Designing a minibinder against a folate receptor-like protein

The target was a folate receptor-like domain-containing protein from Hologalegina, possibly just one domain of it.

Target sequence: MGYGFLLLLILFHPFLPHSSGKPSGVCVSQGGRFAPFKSEGSPPKKGPKDLTLCWVFRKKTCCDIAHTHPALLSVRKLASTGEASQECLHLWELLECSICDPRVGTRPGPPLVCASLCERIFEACSNAYFSMDVKTQLLAPCGVNDFVCGRAAEWASNGTDLCAAAVFE

Starting binder, 70 residues: QSKKDIILKAVEKKNGSKEQAEAFIDYMIENDYYDEDDDDEYDSEDEMIDFYGKAFIQFLYYNGLATENQ

Predicted complex (target, then binder):
């Protein structure tokens, strides 16, 4: 009863709701990788018809083109070297789109990215190349014109550290 | 044509099962993404099918439901 039960409780903590904070019901700008919401202070709503990329969230989102266009460019850059698998591209796209989830976009505080998603990205993108963006100081896909490129493991020890380097300031 | 029929067509084009289509519809309803009245925003049935197909694939990956065939 001792070790098994205690280990189960420990394991359940990482899998508690992906939205651990209390949603405010209105869009709250998050900072870091993500542009401020034009809709800040308003409830999430249907995104514009020309919302690109983050289609799963279009029907109810805080996002607009200011969020999805940089996400599209980031995914294209990741694809440009030919080293990222299809799974890597899909998962990176979802990281870039994570702020468009209304549960994330209405939560005050730093963006909450699921640890299991981050570990999947780290595994799937192991052959892809990243660099530190000089303007944002955040980890981003490396393209053919970037000087200092490294694989995910050269920048982070695990998926949680990778997401922290890519999303948080 | 009903929105459910369009979503089923979109899922089929992405090699999804009926069970995955039902899970996708349930996901949209649970999150208040399902709106019978938004068909007016699309120029054609093909445009709607394309949109829901893309959203379905993202739904699978975002919720950890994607399989080796997707």
């Amino acid at each position: 009863m001792g070790y098994g039960f205690l280990l189960l409780l420990i394991l359940f903590h990482p899998f508690l709701p992906h939205s651990s904070g209390k949603p405010s019901g209105v869009c709250v700008s998050q900072g870091g990788r993500f542009a401020p919401f034009k809709s800040e202070g308003s409830p999430p709503k249907k995104g514009p018809k020309d919302l690109t990329l983050c289609w799963v969230f279009r029907k109810k989102t805080c996002c607009d083109i200011a969020h999805t266009h940089p996400a599209l460019l980031s995914v294209r850059k990741l694809a440009s070297t030919g080293e990222a698998s299809q799974e890597c591209l899909h998962l990176w796209e979802l990281l870039e789109c994570s702020i468009c989830d209304p549960r994330v976009g209405t939560r005050p505080g730093p963006p909450l990215v699921c640890a299991s998603l981050c570990e999947r990205i780290f595994e799937a993108c192991s052959n892809a190349y990243f660099s530190m963006d000089v303007k944002t100081q955040l980890l981003a896909p490396c393209g053919v014109n970037d000087f200092v490129c490294g694989r995910a493991a050269e920048w982070a020890s695990n998926g949680t550290d990778l997401c922290a380097a890519a999303v948080f300031e | 044509q009903s929105k459910k029929d369009i979503i089923l067509k979109a899922v089929e084009k992405k090699n999804g099962s009926k069970e995955q289509a039902e899970a996708f519809i349930d996901y949209m309803i649970e999150n208040d993404y399902y709106d019978e009245d938004d068909d007016d925003e699309y120029d054609s049935e093909d445009e709607m099918i394309d949109f829901y197909g893309k959203a379905f694939i993202q739904f699978l990956y975002y919720n950890g439901l994607a399989t080796e065939n997707q």

The target's site combined a largely hydrophobic helical patch (W55, V56, F57, L91, L94) with a basic stretch (K46, K49, R58, K59, K60), mostly in loops. E87, H90, E93, D101, P102 and R103 also lined it. All structures and binding outcomes here were computed, and nothing was measured in an assay.

1. The first design made F51H in binder helix 3, where the phenylalanine lay against the target's W55, R58 and K59. This was a large predicted loss for binding. The model could no longer place the binder reliably. Histidine is smaller and more polar, so it probably made a poor partner for the tryptophan ring and the aliphatic parts of the basic side chains.

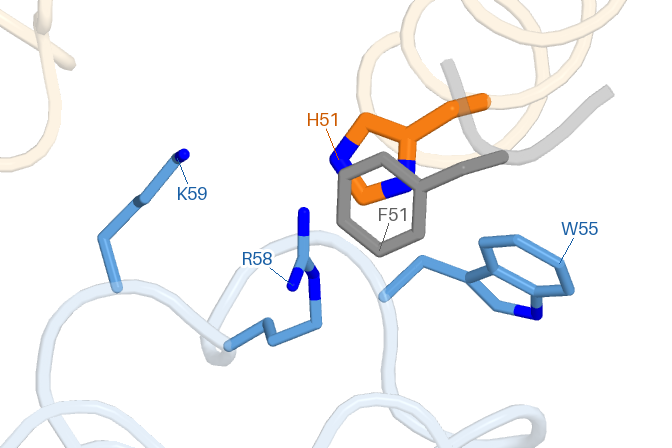
F51H beside target W55, R58 and K59, with the old side chain gray, the new one orange and target residues blue. Here and below, any dashes link polar atoms that lie close in one sampled model; the discussion ignores those that don't recur across predictions.

2. D32L+E41K changed two binder loop residues. D32 only grazed target K60, while E41 formed salt bridges with K46 and R58 and a backbone hydrogen bond to K49. Compared with the best design so far, still the starting one, the pair produced much looser predicted binding. No dependable pose emerged. A lysine among positive charges is the obvious suspect, but the mutations were not separated.

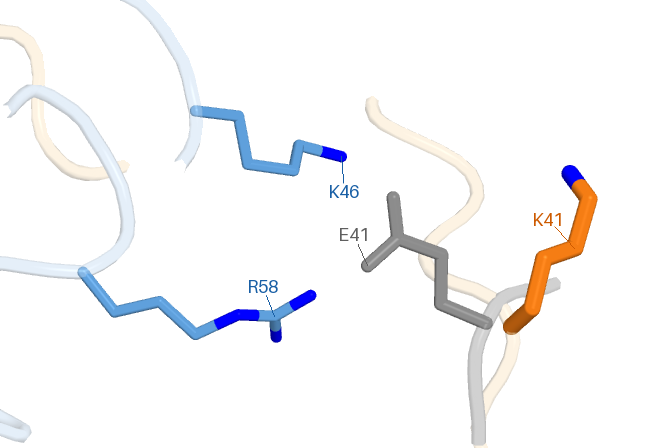
E41K near target K46 and R58, with the variant overlaid on the earlier design's pose.

3. Y61F removed the hydroxyl from a helix 3 tyrosine that rested on target E87, H90 and L94. With this mutation, predicted binding went sharply down. The binder's placement became uncertain. The hydroxyl may have suited the polar surroundings of E87 and H90, though the starting contacts showed no hydrogen bond to explain so large an effect.

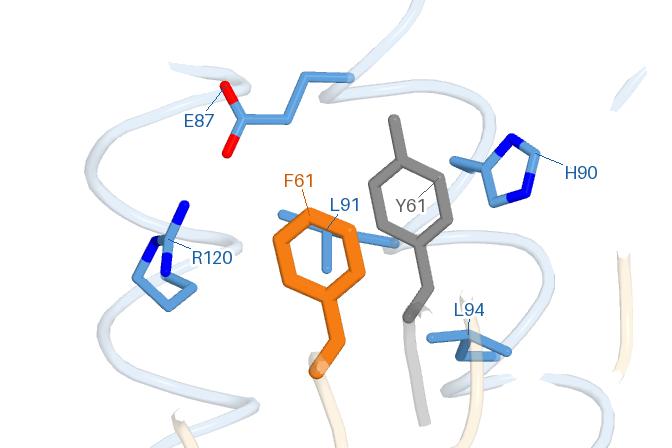
Y61F with target E87, H90, L91, L94 and R120.

4. Y61H put a smaller, polar ring against the same target residues. The variant was expected to bind less tightly than the best design so far. Its pose was also unresolved, but the drop was milder than with phenylalanine. My inference is that this position favored both polarity and tyrosine's reach, and histidine supplied only the first.

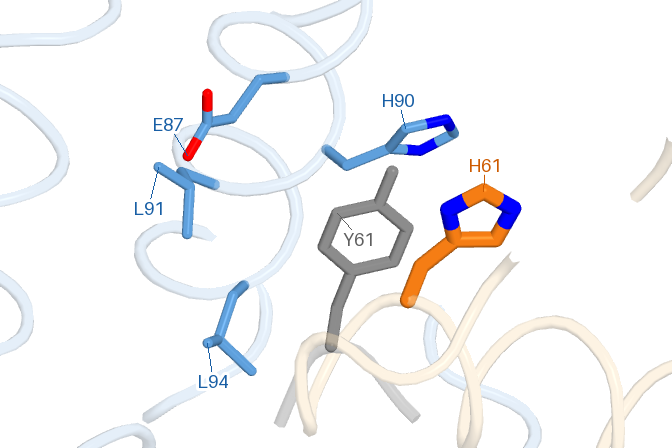
Y61H with target E87, H90, L91 and L94.

5. E41D+T67S shortened the binder glutamate that paired with target K46 and R58, and changed a loop threonine with no lasting target contact. The combination was a large loss for modelled binding. It gave no trustworthy pose. Aspartate keeps the charge but may have fallen short of its partners, although T67S could also have contributed.

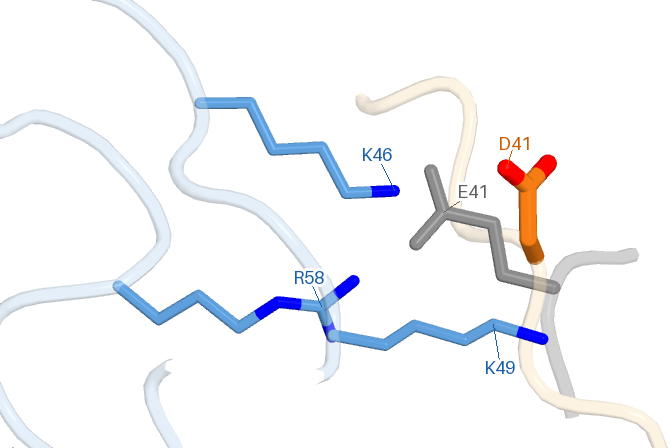
E41D with target K46, K49 and R58.

6. D43M+Y61M replaced a loop aspartate that paired with target K49, along with the tyrosine on E87, H90 and L94. Relative to the best design so far, this produced far looser predicted binding. The model did not settle on an arrangement. Losing a charge and losing a polar ring were both plausible causes, and this design could not distinguish them.

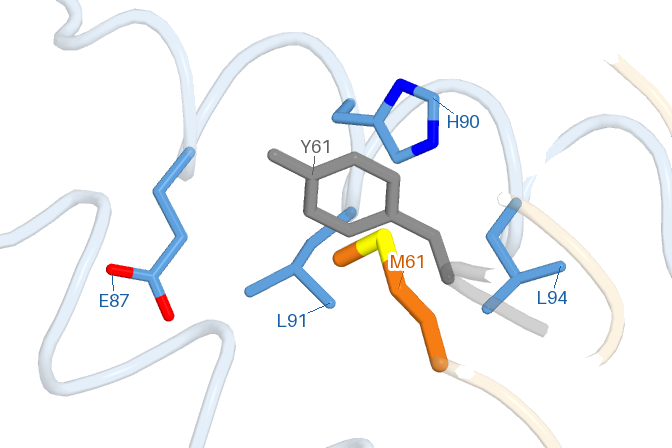
Y61M with target E87, H90, L91 and L94.

7. K4Y+E41D changed a helix 1 lysine that had no stable target contact and again shortened the acid facing target K46 and R58. Predicted binding went down, and the pose was again uncertain. Both designs containing E41D had now lost ground, which suggested that length mattered here, though each carried a second mutation.

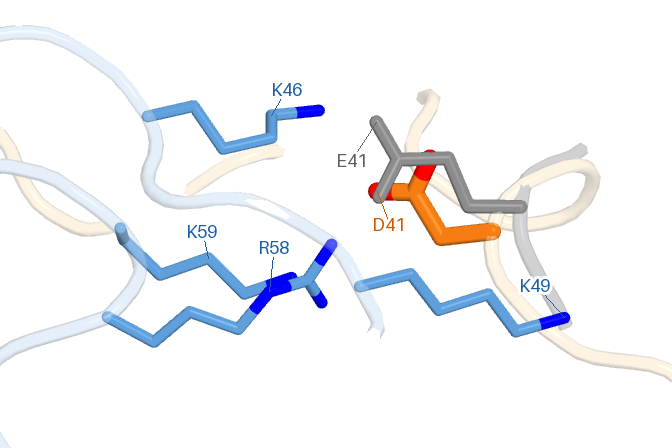
E41D near target K46, K49, R58 and K59, with the variant superimposed on the earlier design's pose.

8. Y27W enlarged a helix 2 aromatic that only brushed target V56 and F57. The variant was expected to bind much more tightly than the best design so far, and it took over that role. W27 packed against V56, and binder Y61 gained a backbone hydrogen bond to target R120. The larger ring likely reached hydrophobic surface that tyrosine had left poorly covered.

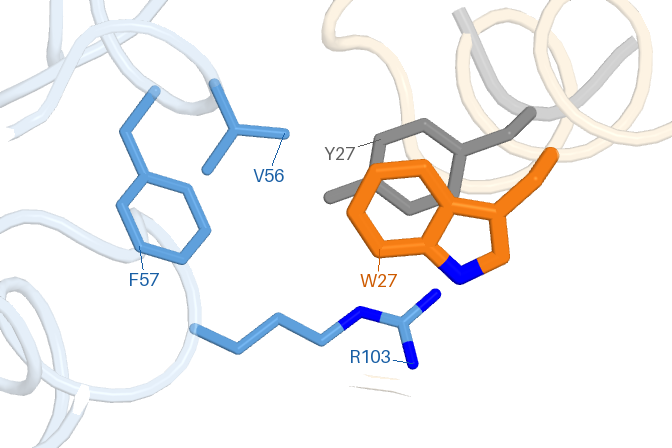
Y27W with target V56, F57 and R103.

9. E47I, made on the Y27W background, replaced a helix 3 glutamate that formed a salt bridge with target K49. It was a large predicted loss for binding. Isoleucine found no lasting contact. The binder also lost salt bridges from D35 to target K46 and from E41 to K59, plus the hydrogen bond from Y42 to K59. E47 may therefore have helped hold the neighboring acidic loop against the target.

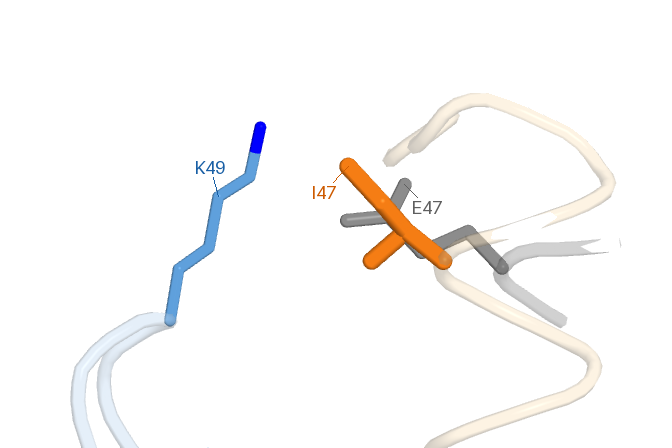
E47I with target K49.

10. Q58L changed a central helix 3 residue. The glutamine hydrogen-bonded to the target backbone at L53, W55 and V56 and to E93, while packing on C54, W55, V56 and L94. Against the best design so far, the mutation produced looser modelled binding. Leucine still touched V56, E93 and L94, and binder I57 picked up target H90, but the hydrogen bonds disappeared and binder A55 left W55. Extra hydrophobicity apparently could not repay the loss of an amide that satisfied the target's backbone.

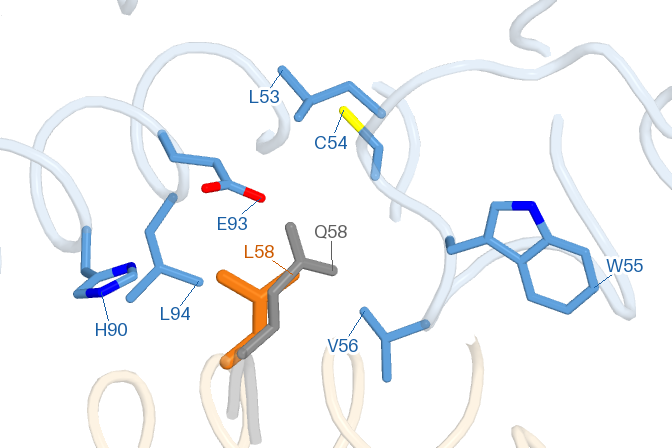
Q58L with target L53, C54, W55, V56, H90, E93 and L94.

11. F59W enlarged a helix 3 residue that made only glancing contact with target V56. With this change, predicted binding fell steeply. Tryptophan touched V56 no better, and binder Y61 lost its backbone hydrogen bond to R120. The contacts explain little here. F59 may mainly have supported the binder's own fold.

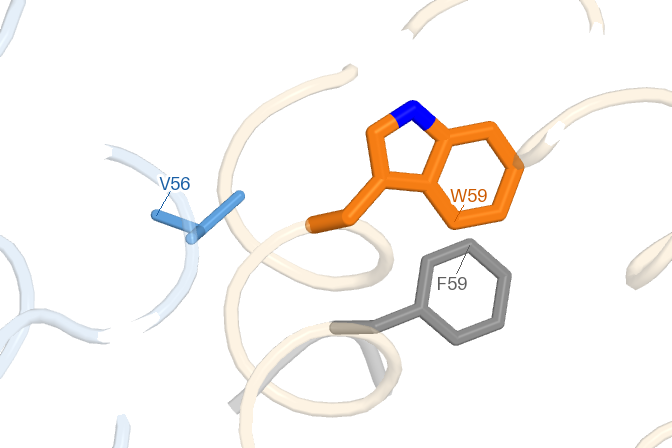
F59W with target V56.

12. D43Q+F59L neutralized a binder aspartate paired with target K49 and shrank the phenylalanine near V56. The variant was expected to bind far less tightly than the best design so far. No reliable pose was found. A lost salt bridge, altered packing within the binder, or both could have been responsible.

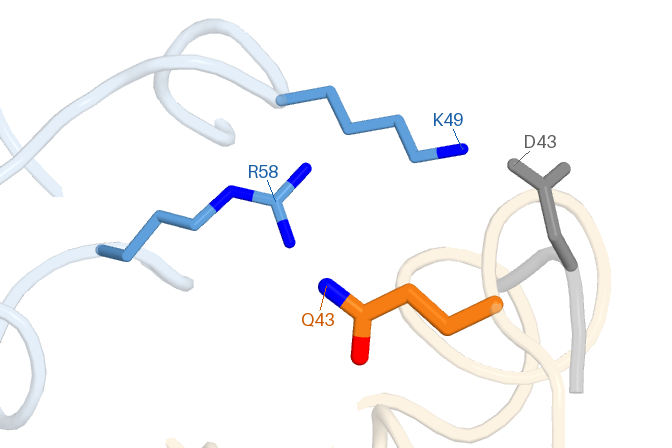
D43Q near target K49 and R58, with the variant overlaid on the earlier design's pose.

13. Y42D replaced a binder loop tyrosine that hydrogen-bonded to target K59. This was a predicted gain for binding, and it was kept alongside Y27W. D42 formed a salt bridge with K49, and the loop traded partners: binder D40 paired with target K46 and R58, D38 gained a backbone hydrogen bond to K46, and D35 and E41 let go of K46. Another negative charge probably suited this basic surface.

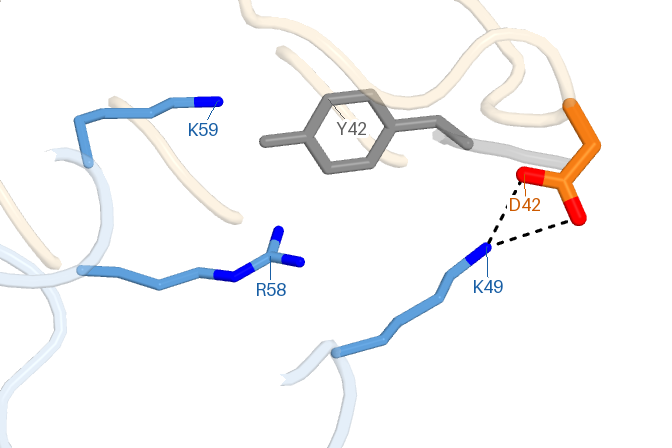
Y42D with target K49, R58 and K59.

14. N31F+D38Q changed a helix 2 asparagine that lightly touched target K60 and R103, and a loop aspartate with a salt bridge to K59 and backbone hydrogen bonds to K46 and K59. Compared with the best design so far, the pair produced looser predicted binding. F31 packed on R103, and Q38 stayed on K59 without the salt bridge. Binder D40 lost R58 and gained K59, among other shifts. Removing a charge may have unsettled the loop, but N31F could share the blame.

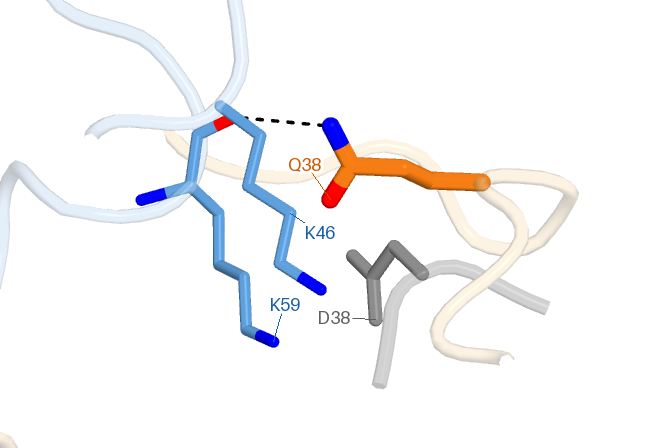
D38Q with target K46 and K59.

15. Y33M+A55S changed a binder loop tyrosine lying on target F57, K60 and P102, and a helix 3 alanine against W55. Predicted binding went up, and both mutations were carried forward. M33 kept F57 and P102 but not K60, S55 stayed on W55, and binder W27 now reached F57 too. The flexible methionine may have made room for W27, though neither mutation was tested alone.

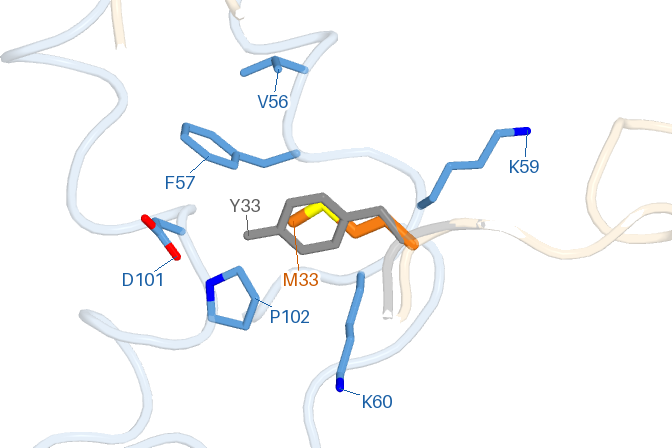
Y33M with target V56, F57, K59, K60, D101 and P102.

16. N31H+F59M replaced the binder asparagine, by now hydrogen-bonded to target R103, and the phenylalanine skimming V56. The variant was expected to bind much less tightly than the best design so far. H31 only packed against R103, and M59 had no persistent target contact. Binder W27 lost F57, and Q58 lost its hydrogen bond to the L53 backbone. Every design that changed F59 fared badly, consistent with a structural role, but the lost N31 hydrogen bond may also have counted.

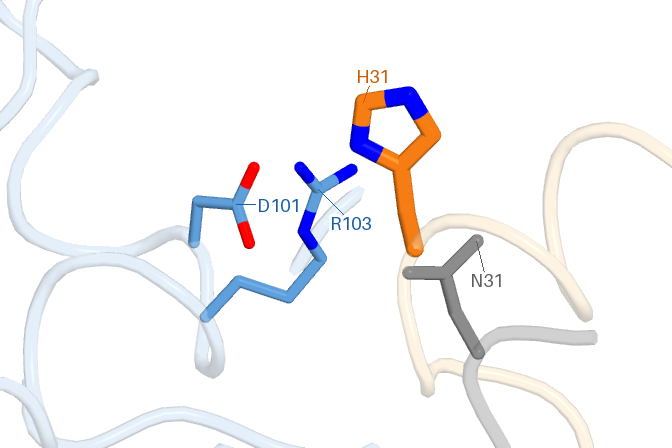
N31H with target D101 and R103.

The best design overall was number 15, carrying Y27W+Y33M+Y42D+A55S. It was predicted to bind far better than the start, with a confidently modelled interface.

Final sequence: QSKKDIILKAVEKKNGSKEQAEAFIDWMIENDMYDEDDDDEDDSEDEMIDFYGKSFIQFLYYNGLATENQ

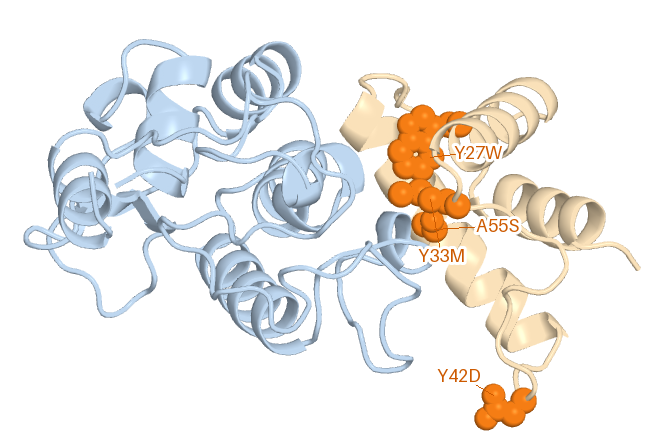
The final complex, with the target pale blue, the binder pale orange and side chains that differ from the start as orange spheres.

For this target, the predictions favor a helix 3 with phenylalanine at binder position 51 against target W55, R58 and K59, glutamine at 58 to hydrogen-bond with the target backbone, and tyrosine at 61 beside E87 and H90. Y62, never varied, also packed on target F57 and L94 and hydrogen-bonded to D101. Tryptophan is favored at 27 to cover V56 and F57, with M33 and S55 supported only as a pair.

The target's basic stretch favors an acidic binder loop. D38, D39, D40, D42 and D43 supplied salt bridges in the final model, and E47 mattered when tested earlier. The predictions argue against removing these acids, making position 58 hydrophobic, or replacing F51, F59 or Y61. On weaker evidence from paired mutations, they also favor leaving N31 and E41 alone.